User: The target is a carboxymuconolactone decarboxylase-like domain-containing protein from Chloroflexota.

Target sequence: MPSQFDKGLEMRKSVLGEEYVEESFARATDFDRPFQEFITENAWGGVWTRGPLDKKTKSLITLSVLVALRAEGEIGLHTRGAINNGVTPDEIVSLLIHASAYAGVPAAVSSIKIVKKTLQDMGELPS

Starting nanobody, numbered sequentially along the chain: QVQLQESGGGSVQAGGSLTLSCAASGYTSSRYFMGWFRQAPGKENEGVAAIGSSGVIITYADSVKGRFTISRDNAKDTVYLRMNSLKPEDTAIYYCASARFPFSRSRYVDYWGQGTQVTVSS

Structure prediction before any mutation:
């Protein structure tokens, strides 16, 4: 039977991409390997696997929280994850417009720059 | 629950070629790094090659670079080690290995196969 870590690895790779996750694991050293194991097991295996919200909805929630926290280092990654989960670019723009009312226009402005660049890099928008 | 089964070992003359296979079963084997270690008589266990589930992250020991090629068929849950230009010093028991992280040391391996003998005669 798969462990919670194994379920988490499956989920993490399905959302963020297999190559990206493997690259993250490849860069880990003895210093941060325990952190990579922890987030894979607990966040991905313990949280992302819970219903009733599907992966698409969870990606919209995650991205909205990152916008509100101004966690700009994570926004590009989770934009890619949202696209992988079936979120459309128009839905992300709608999310940012909505977030501007609750997290402030400056947070949305900063976030849309990162989102746009990420989508262009993925070929989802013209350069 | 993860099981690793090697095949393809045997005897060959120096300069010859062999291909090792390792069939994996179990939920996580297709998502883990997979690869090969070897242990020659009187020597420490040596990481030979490893490959990630995407096929993009590949590592080789310096002693085998240019001669050995690792590849992976996720549809069959099988990893292959094509060994060309074999030398007597390649004589060893070759162990299939599976790990969460890329491995260069045996202590990072999560699952081991039983091993297959490769003998290279001069």
């Amino acid at each position: 039977m798969p462990s919670q870590f194994d379920k988490g690895l499956e989920m993490r790779k399905s959302v963020l991409g297999e190559e990206y996750v493997e690259e993250s694991f490849a860069r880990a050293t003895d210093f941060d390997r325990p952190f990579q194991e922890f987030i894979t097991e607990n966040a991905w295996g313990g949280v992302w696997t819970r219903g009733p919200l599907d992966k698409k909805t969870k990606s919209l929630i995650t991205l909205s929280v990152l916008v509100a926290l101004r966690a700009e280092g994570e926004i590009g990654l989770h934009t890619r994850g949202a696209i992988n989960n079936g979120v459309t670019p128009d839905e992300i723009v709608s999310l940012l417009i909505h977030a501007s009312a609750y997290a402030g226009v400056p947070a949305a402005v900063s976030s849309i720059k990162i989102v746009k660049k990420t989508l262009q890099d993925m070929g989802e928008l013209p350069s | 629950q993860v099981q690793l089964q090697e095949s393809g070992g045997g005897s060959v003359q120096a300069g010859g070629s062999l291909t090792l296979s390792c069939a994996a079963s179990g939920y996580t084997s297709s998502r883990y790094f997979m690869g090969w270690f070897r242990q020659a008589p009187g020597k420490e266990n040596e990481g030979v090659a490893a490959i990630g589930s995407s096929g993009v992250i590949i590592t080789y020991a310096d002693s085998v670079k240019g001669r050995f090629t690792i590849s992976r068929d996720n549809a069959k849950d099988t990893v292959y080690l094509r060994m060309n230009s074999l030398k007597p010093e390649d004589t060893a028991i070759y162990y299939c290995a599976s790990a969460r992280f890329p491995f260069s040391r045996s202590r990072y391996v999560d699952y081991w196969g039983q091993g297959t003998q490769v003998t290279v005669s001069s």

Advisor: All structures and binding outcomes here are computed predictions, without experimental support.

User: Compared with the starting design, our reference, does S53Q improve predicted binding?

Advisor: No, predicted binding declines. In the binder's CDR2, Ser53 hydrogen-bonds to the target's Lys13, Glu18 and Glu22, with a backbone hydrogen bond to Glu22 as well. The glutamine variant has no reliable pose, so its contacts are unknown. Its longer side chain may overshoot these close polar partners.

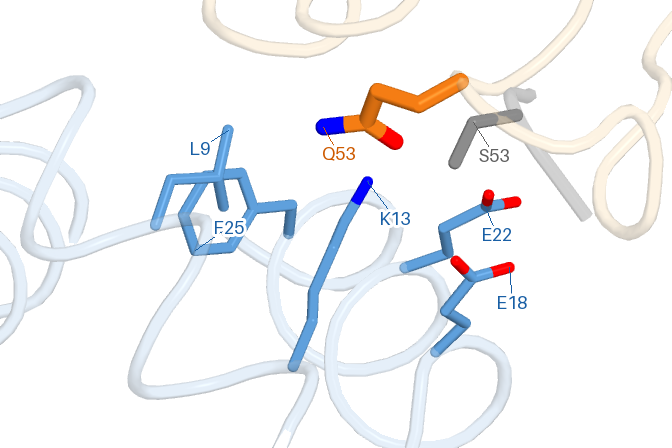
S53Q beside target Lys13, Glu18 and Glu22, with the old side chain gray, the new one orange and target residues blue. Dashes in these pictures mark polar contacts in a single prediction; the discussion ignores those that don't recur across predictions.

User: Rate F101L as positive, negative or null for predicted affinity.

Advisor: Negative, most likely. Phe101 in CDR3 rests against the target's Phe25, Ala28, Arg33, Gln36 and Glu37. With leucine, the nanobody cannot be placed with confidence. Leucine is still hydrophobic, but probably covers this broad patch less well than a flat ring.

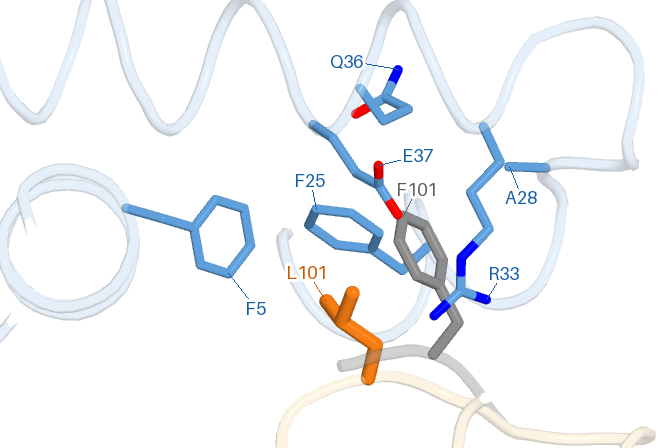
F101L among target Phe25, Ala28, Arg33, Gln36 and Glu37.

User: Does S54G hurt the nanobody's modelled binding?

Advisor: Yes, it is predicted to hurt. Ser54 in CDR2 lies against target Glu18 and makes side-chain and backbone hydrogen bonds to target Glu22. Glycine yields no dependable pose. It removes the hydroxyl and frees the backbone, either of which could unsettle the loop.

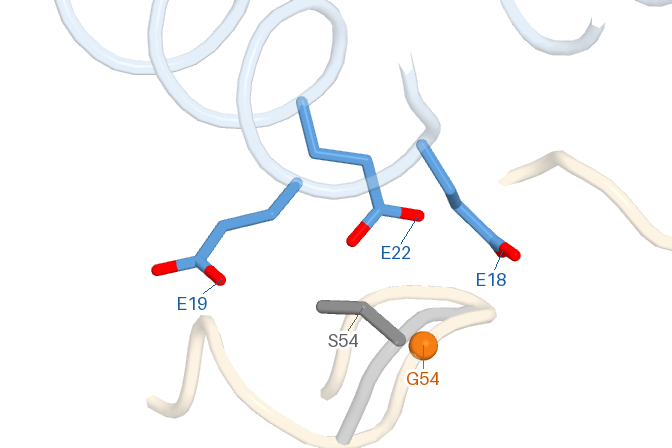
S54G near target Glu18, Glu19 and Glu22.

User: Summarise the binding consequence of S53P.

Advisor: Reduced binding is predicted, and the variant's placement is uncertain. Proline has neither a hydroxyl nor a backbone NH, so it is poorly equipped to replace serine's hydrogen bonds to target Lys13, Glu18 and Glu22. Its ring may also distort CDR2.

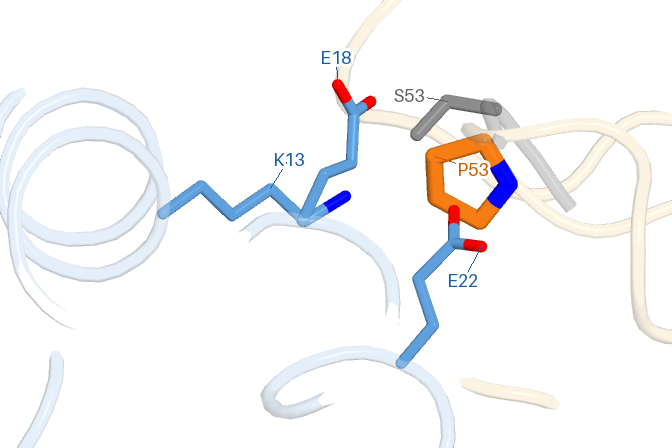
S53P laid onto the earlier design's pose, with target Lys13, Glu18 and Glu22.

User: Characterise the binding outcome of S54T.

Advisor: Impaired binding is expected, and no clear pose emerges. Threonine keeps a hydroxyl like the one serine offers target Glu22, so that group alone seems insufficient. The added methyl may crowd target Glu18 or turn the hydroxyl away from its partner.

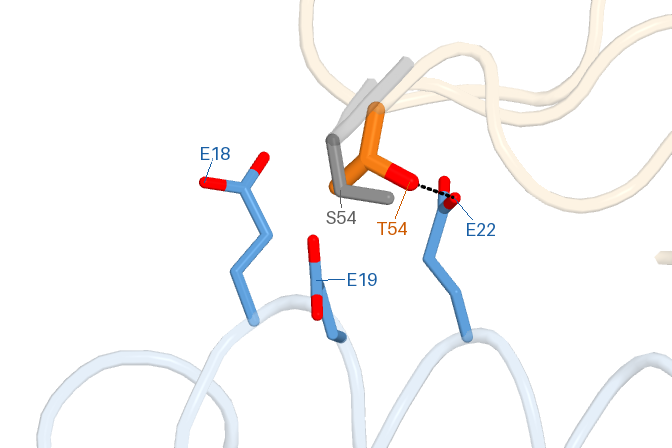
S54T alongside target Glu18, Glu19 and Glu22.

User: Against the reference, does V56P improve predicted binding?

Advisor: No, it declines in the prediction. Val56 in CDR2 sits against target Glu19, whereas the proline variant has no trustworthy pose. Proline restricts the backbone and could shift both this contact and the neighbouring hydrogen-bonding serines.

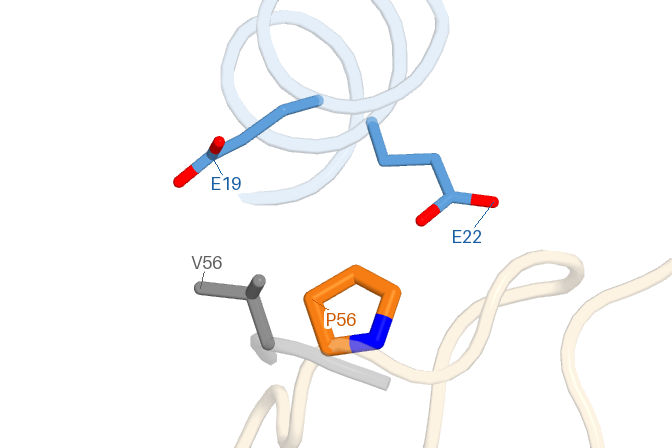
V56P next to target Glu19 and Glu22.

User: Is F101M positive, negative or null for computed affinity?

Advisor: Negative, most likely. The ring that touches target Phe25 and its neighbours is gone, and no convincing arrangement replaces it. Methionine has reach, but its thin, flexible chain is probably a poor substitute for a rigid aromatic face.

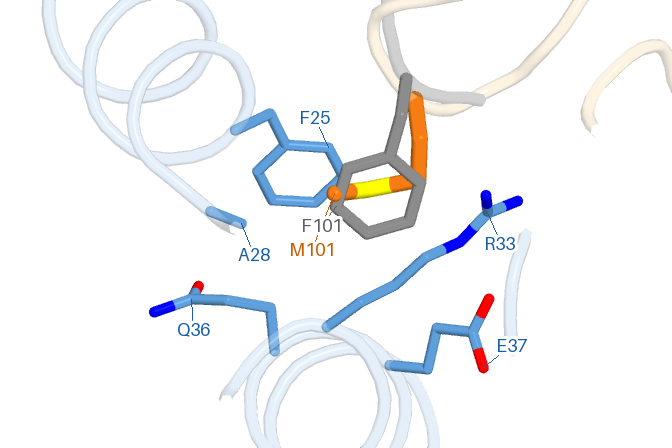
F101M superimposed on the earlier design's pose, with target Phe25, Ala28, Arg33, Gln36 and Glu37.

User: Does Y32K hurt predicted binding?

Advisor: No, it is predicted to help greatly, and this variant becomes the reference. Tyr32 in CDR1 hydrogen-bonds to target Asp6 and touches target Leu9. Lysine instead forms a salt bridge with Asp6, a plausible advantage on this acidic surface.

CDR3 adjusts too. Pro102 gains a backbone hydrogen bond to target Arg33, Arg107 gains a salt bridge to target Glu37, and Tyr108 meets Glu37 while losing its hydrogen bond to target Asp30. Some of the benefit may come from these distant shifts.

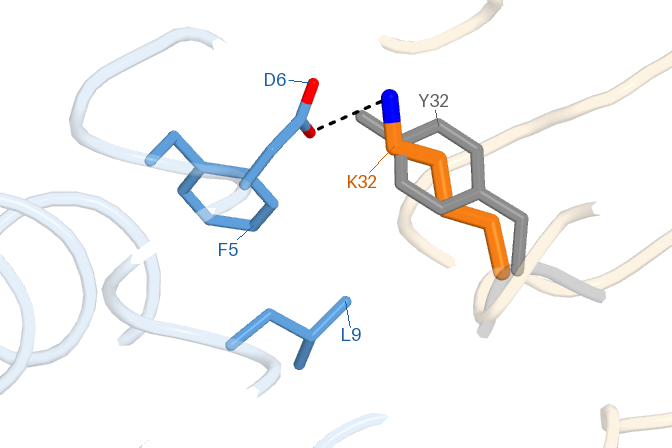
Y32K beside target Phe5, Asp6 and Leu9.

User: What is the binding consequence of Y27S?

Advisor: Essentially unaltered binding is predicted, so the reference keeps Tyr27. This CDR1 tyrosine leans on target Pro2, while serine finds no lasting partner. That contact near the start of the target chain appears to contribute little.

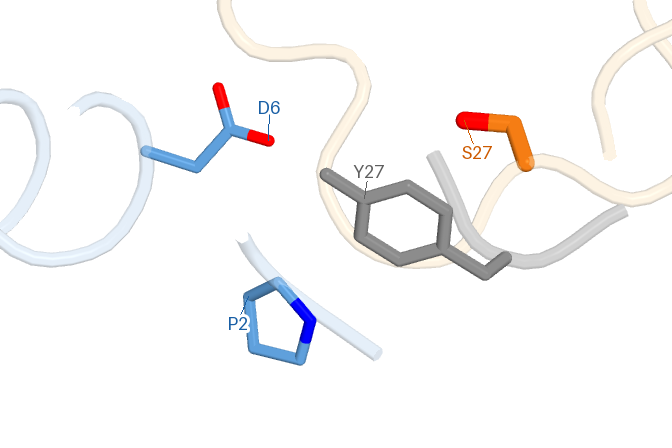
Y27S near target Pro2 and Asp6.

User: How would you characterise the outcome of S104A?

Advisor: Predicted binding is about unchanged, and the mutation is not kept. Serine and alanine at this CDR3 position both only graze target Arg33. Elsewhere, binder Arg31 comes near the similarly charged target Lys13, and binder Arg107 loses its salt bridge to target Glu37. Both changes look unfavorable, yet neither shows in the outcome.

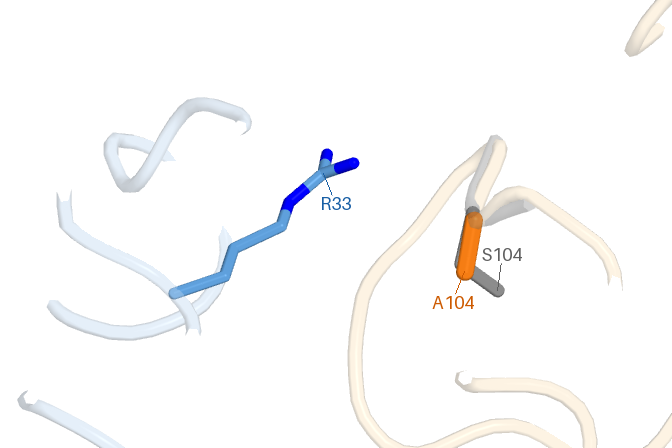
S104A next to target Arg33.

User: Compared with the reference, does S53N improve modelled binding?

Advisor: Yes, predicted binding improves, and Asn53 joins Lys32 in the reference. Asparagine keeps the hydrogen bond to target Glu18 and the backbone bond to target Glu22, and adds packing against Glu18. It gives up serine's side-chain bonds to target Lys13 and Glu22. In CDR1, Tyr27 leaves target Pro2, and Arg31 loses its packing and salt bridge with target Glu10.

With these losses, the contacts do not fully explain the gain. Perhaps a short amide fits against Glu18 where the longer glutamine cannot, while keeping the hydrogen-bond donors that proline lacks.

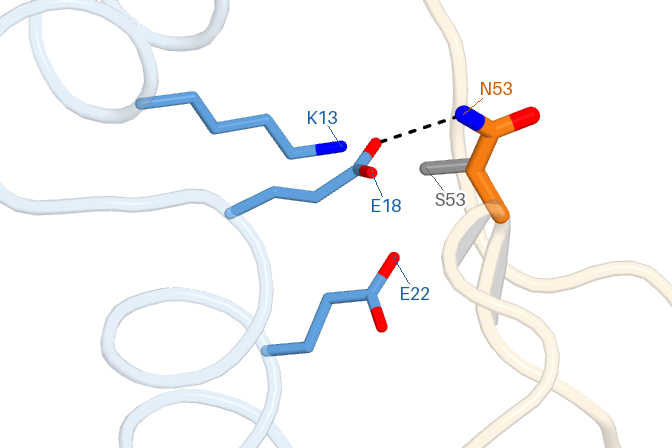
S53N among target Lys13, Glu18 and Glu22.

User: Rate F33R as positive, negative or null for expected affinity.

Advisor: Strongly negative, most likely. The binder's Phe33, in CDR1, lies against target Glu22. Arginine might seem a natural partner for glutamate, but the variant has no reliable pose. Glu22 already hydrogen-bonds with CDR2, so a ring beside it may be more useful than a competing charged group.

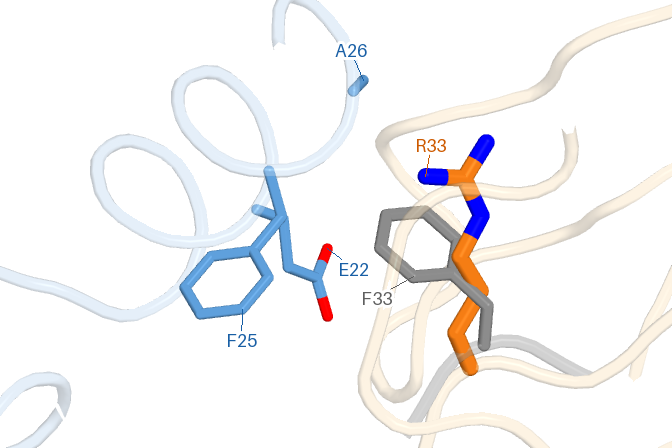
F33R laid onto the earlier design's pose, with target Glu22, Phe25 and Ala26.

User: Does F33L hurt computed binding?

Advisor: Yes, it is predicted to hurt badly. Leucine adds no charge, yet its position relative to target Glu22 is also unresolved. Together with the arginine step, this suggests that phenylalanine's size and flat shape matter, whether for meeting the target or for supporting the binder's own loops.

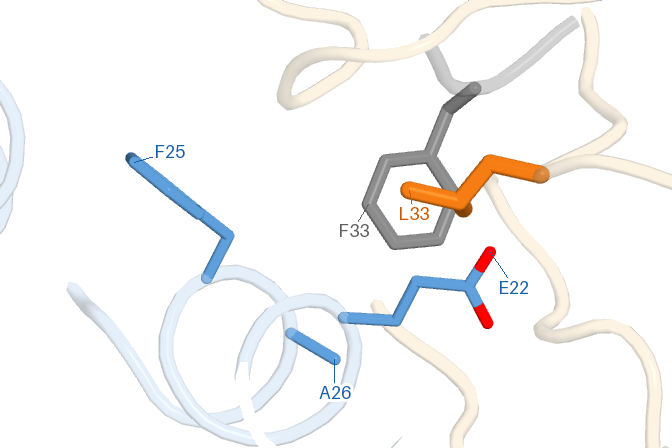
F33L near target Glu22, Phe25 and Ala26.

User: Summarise what Y108D means for binding.

Advisor: Enhanced binding is predicted, and Asp108 is carried into the reference. Tyr108 in CDR3 rests on target Arg33 and Glu37. Aspartate makes no persistent target contact, but binder Arg100 now packs against Glu37. Removing the bulky ring may let Arg100 settle more closely against its salt-bridge partner, which would make the benefit indirect.

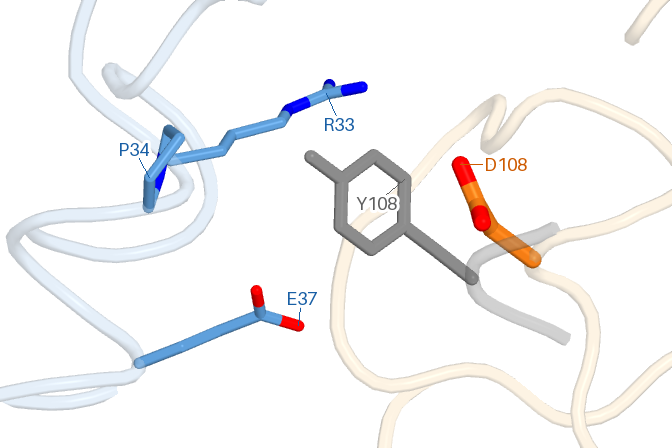
Y108D with target Arg33, Pro34 and Glu37.

User: Characterise the outcome of F101L on this updated reference.

Advisor: Severely impaired binding is predicted. Phe101 still covers target Phe25, Ala28, Arg33, Gln36 and Glu37, and leucine again leaves the complex poorly defined. The gains elsewhere apparently do not relieve the need for this ring.

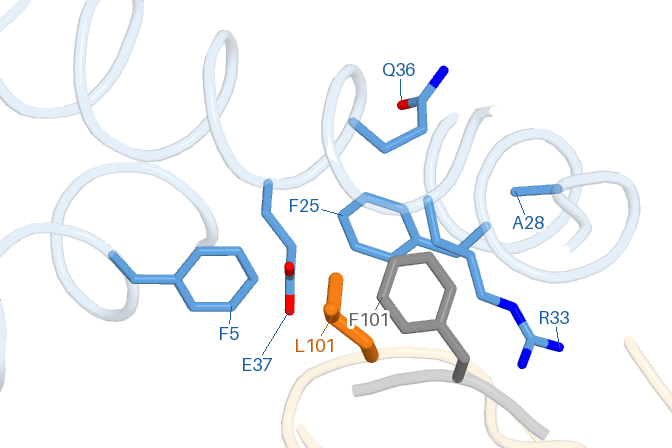
F101L overlaid on the earlier design's pose, with target Phe25, Ala28, Arg33, Gln36 and Glu37.

User: Does S54K improve predicted binding over the reference?

Advisor: No, predicted binding falls sharply. Lysine still touches target Glu18, but loses serine's side-chain and backbone hydrogen bonds to target Glu22 and forms no salt bridge in return. In CDR3, Phe101 loses contact with target Gln36, and Pro102 loses its backbone bond to target Arg33. As with glycine and threonine, the likely problem is losing serine's compact hydrogen-bonding fit.

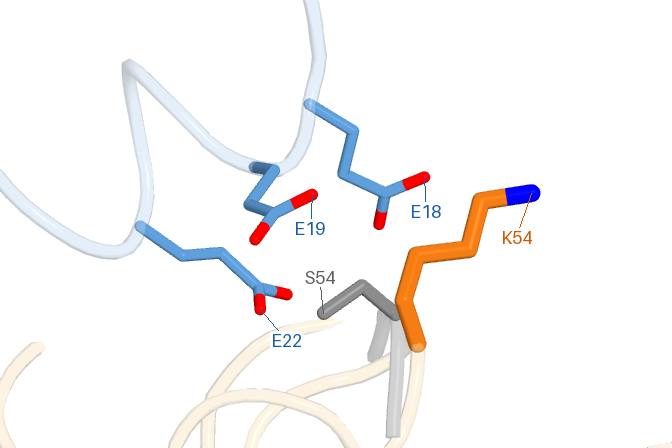
S54K beside target Glu18, Glu19 and Glu22.

User: Is F101Y positive, negative or null for modelled affinity?

Advisor: Very negative, most likely. Tyrosine keeps the aromatic ring, yet gives no credible pose on the patch around target Phe25. Its hydroxyl may clash or be buried without a partner. Alongside leucine and methionine, this points to a site that selects closely for phenylalanine's shape and nonpolar character.

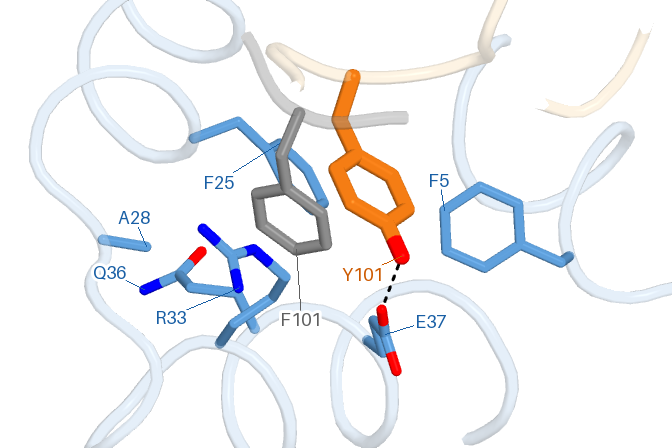
F101Y among target Phe5, Phe25, Ala28, Arg33, Gln36 and Glu37.

User: Which design is best overall?

Advisor: The nanobody carrying Y32K, S53N and Y108D has far better predicted binding than the start, with a confidently modelled interface.

Final sequence: QVQLQESGGGSVQAGGSLTLSCAASGYTSSRKFMGWFRQAPGKENEGVAAIGNSGVIITYADSVKGRFTISRDNAKDTVYLRMNSLKPEDTAIYYCASARFPFSRSRDVDYWGQGTQVTVSS

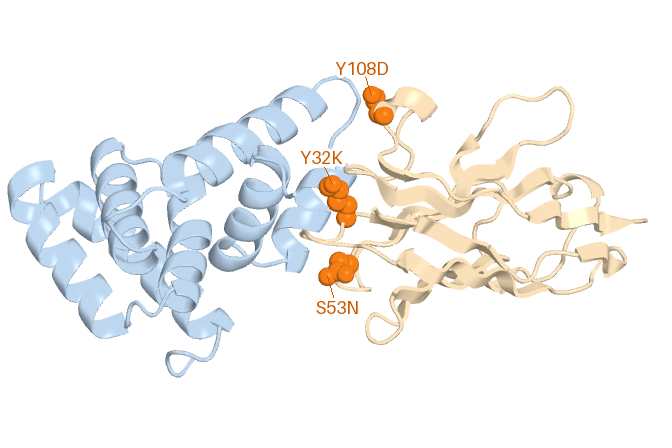
The whole final complex, with the target pale blue, the binder pale orange and side chains that differ from the start as orange spheres.

User: What does this target want from a binder?

Advisor: The predictions favor specific polar pairings and well-fitted rings on a largely helical, acidic surface. In CDR1, they favor a positive Lys32 opposite target Asp6, and an aromatic Phe33 against target Glu22. In CDR2, they favor short polar side chains, Asn53 and Ser54, at target Glu18 and Glu22, with the binder's Val56 and Ile57 packing alongside. In CDR3, they favor Phe101 on the patch around target Phe25, and aspartate over tyrosine at position 108, with Arg100 paired to target Glu37.

They argue against replacing the binder's Phe33, Ser54 or Phe101, even conservatively, against proline at positions 53 and 56, and against the longer glutamine at 53. Positive charge is no general remedy: it is predicted to help at position 32 but to do great harm at 33 and 54. Binder positions 27 and 104 appear more tolerant, though each is judged on a single mutation.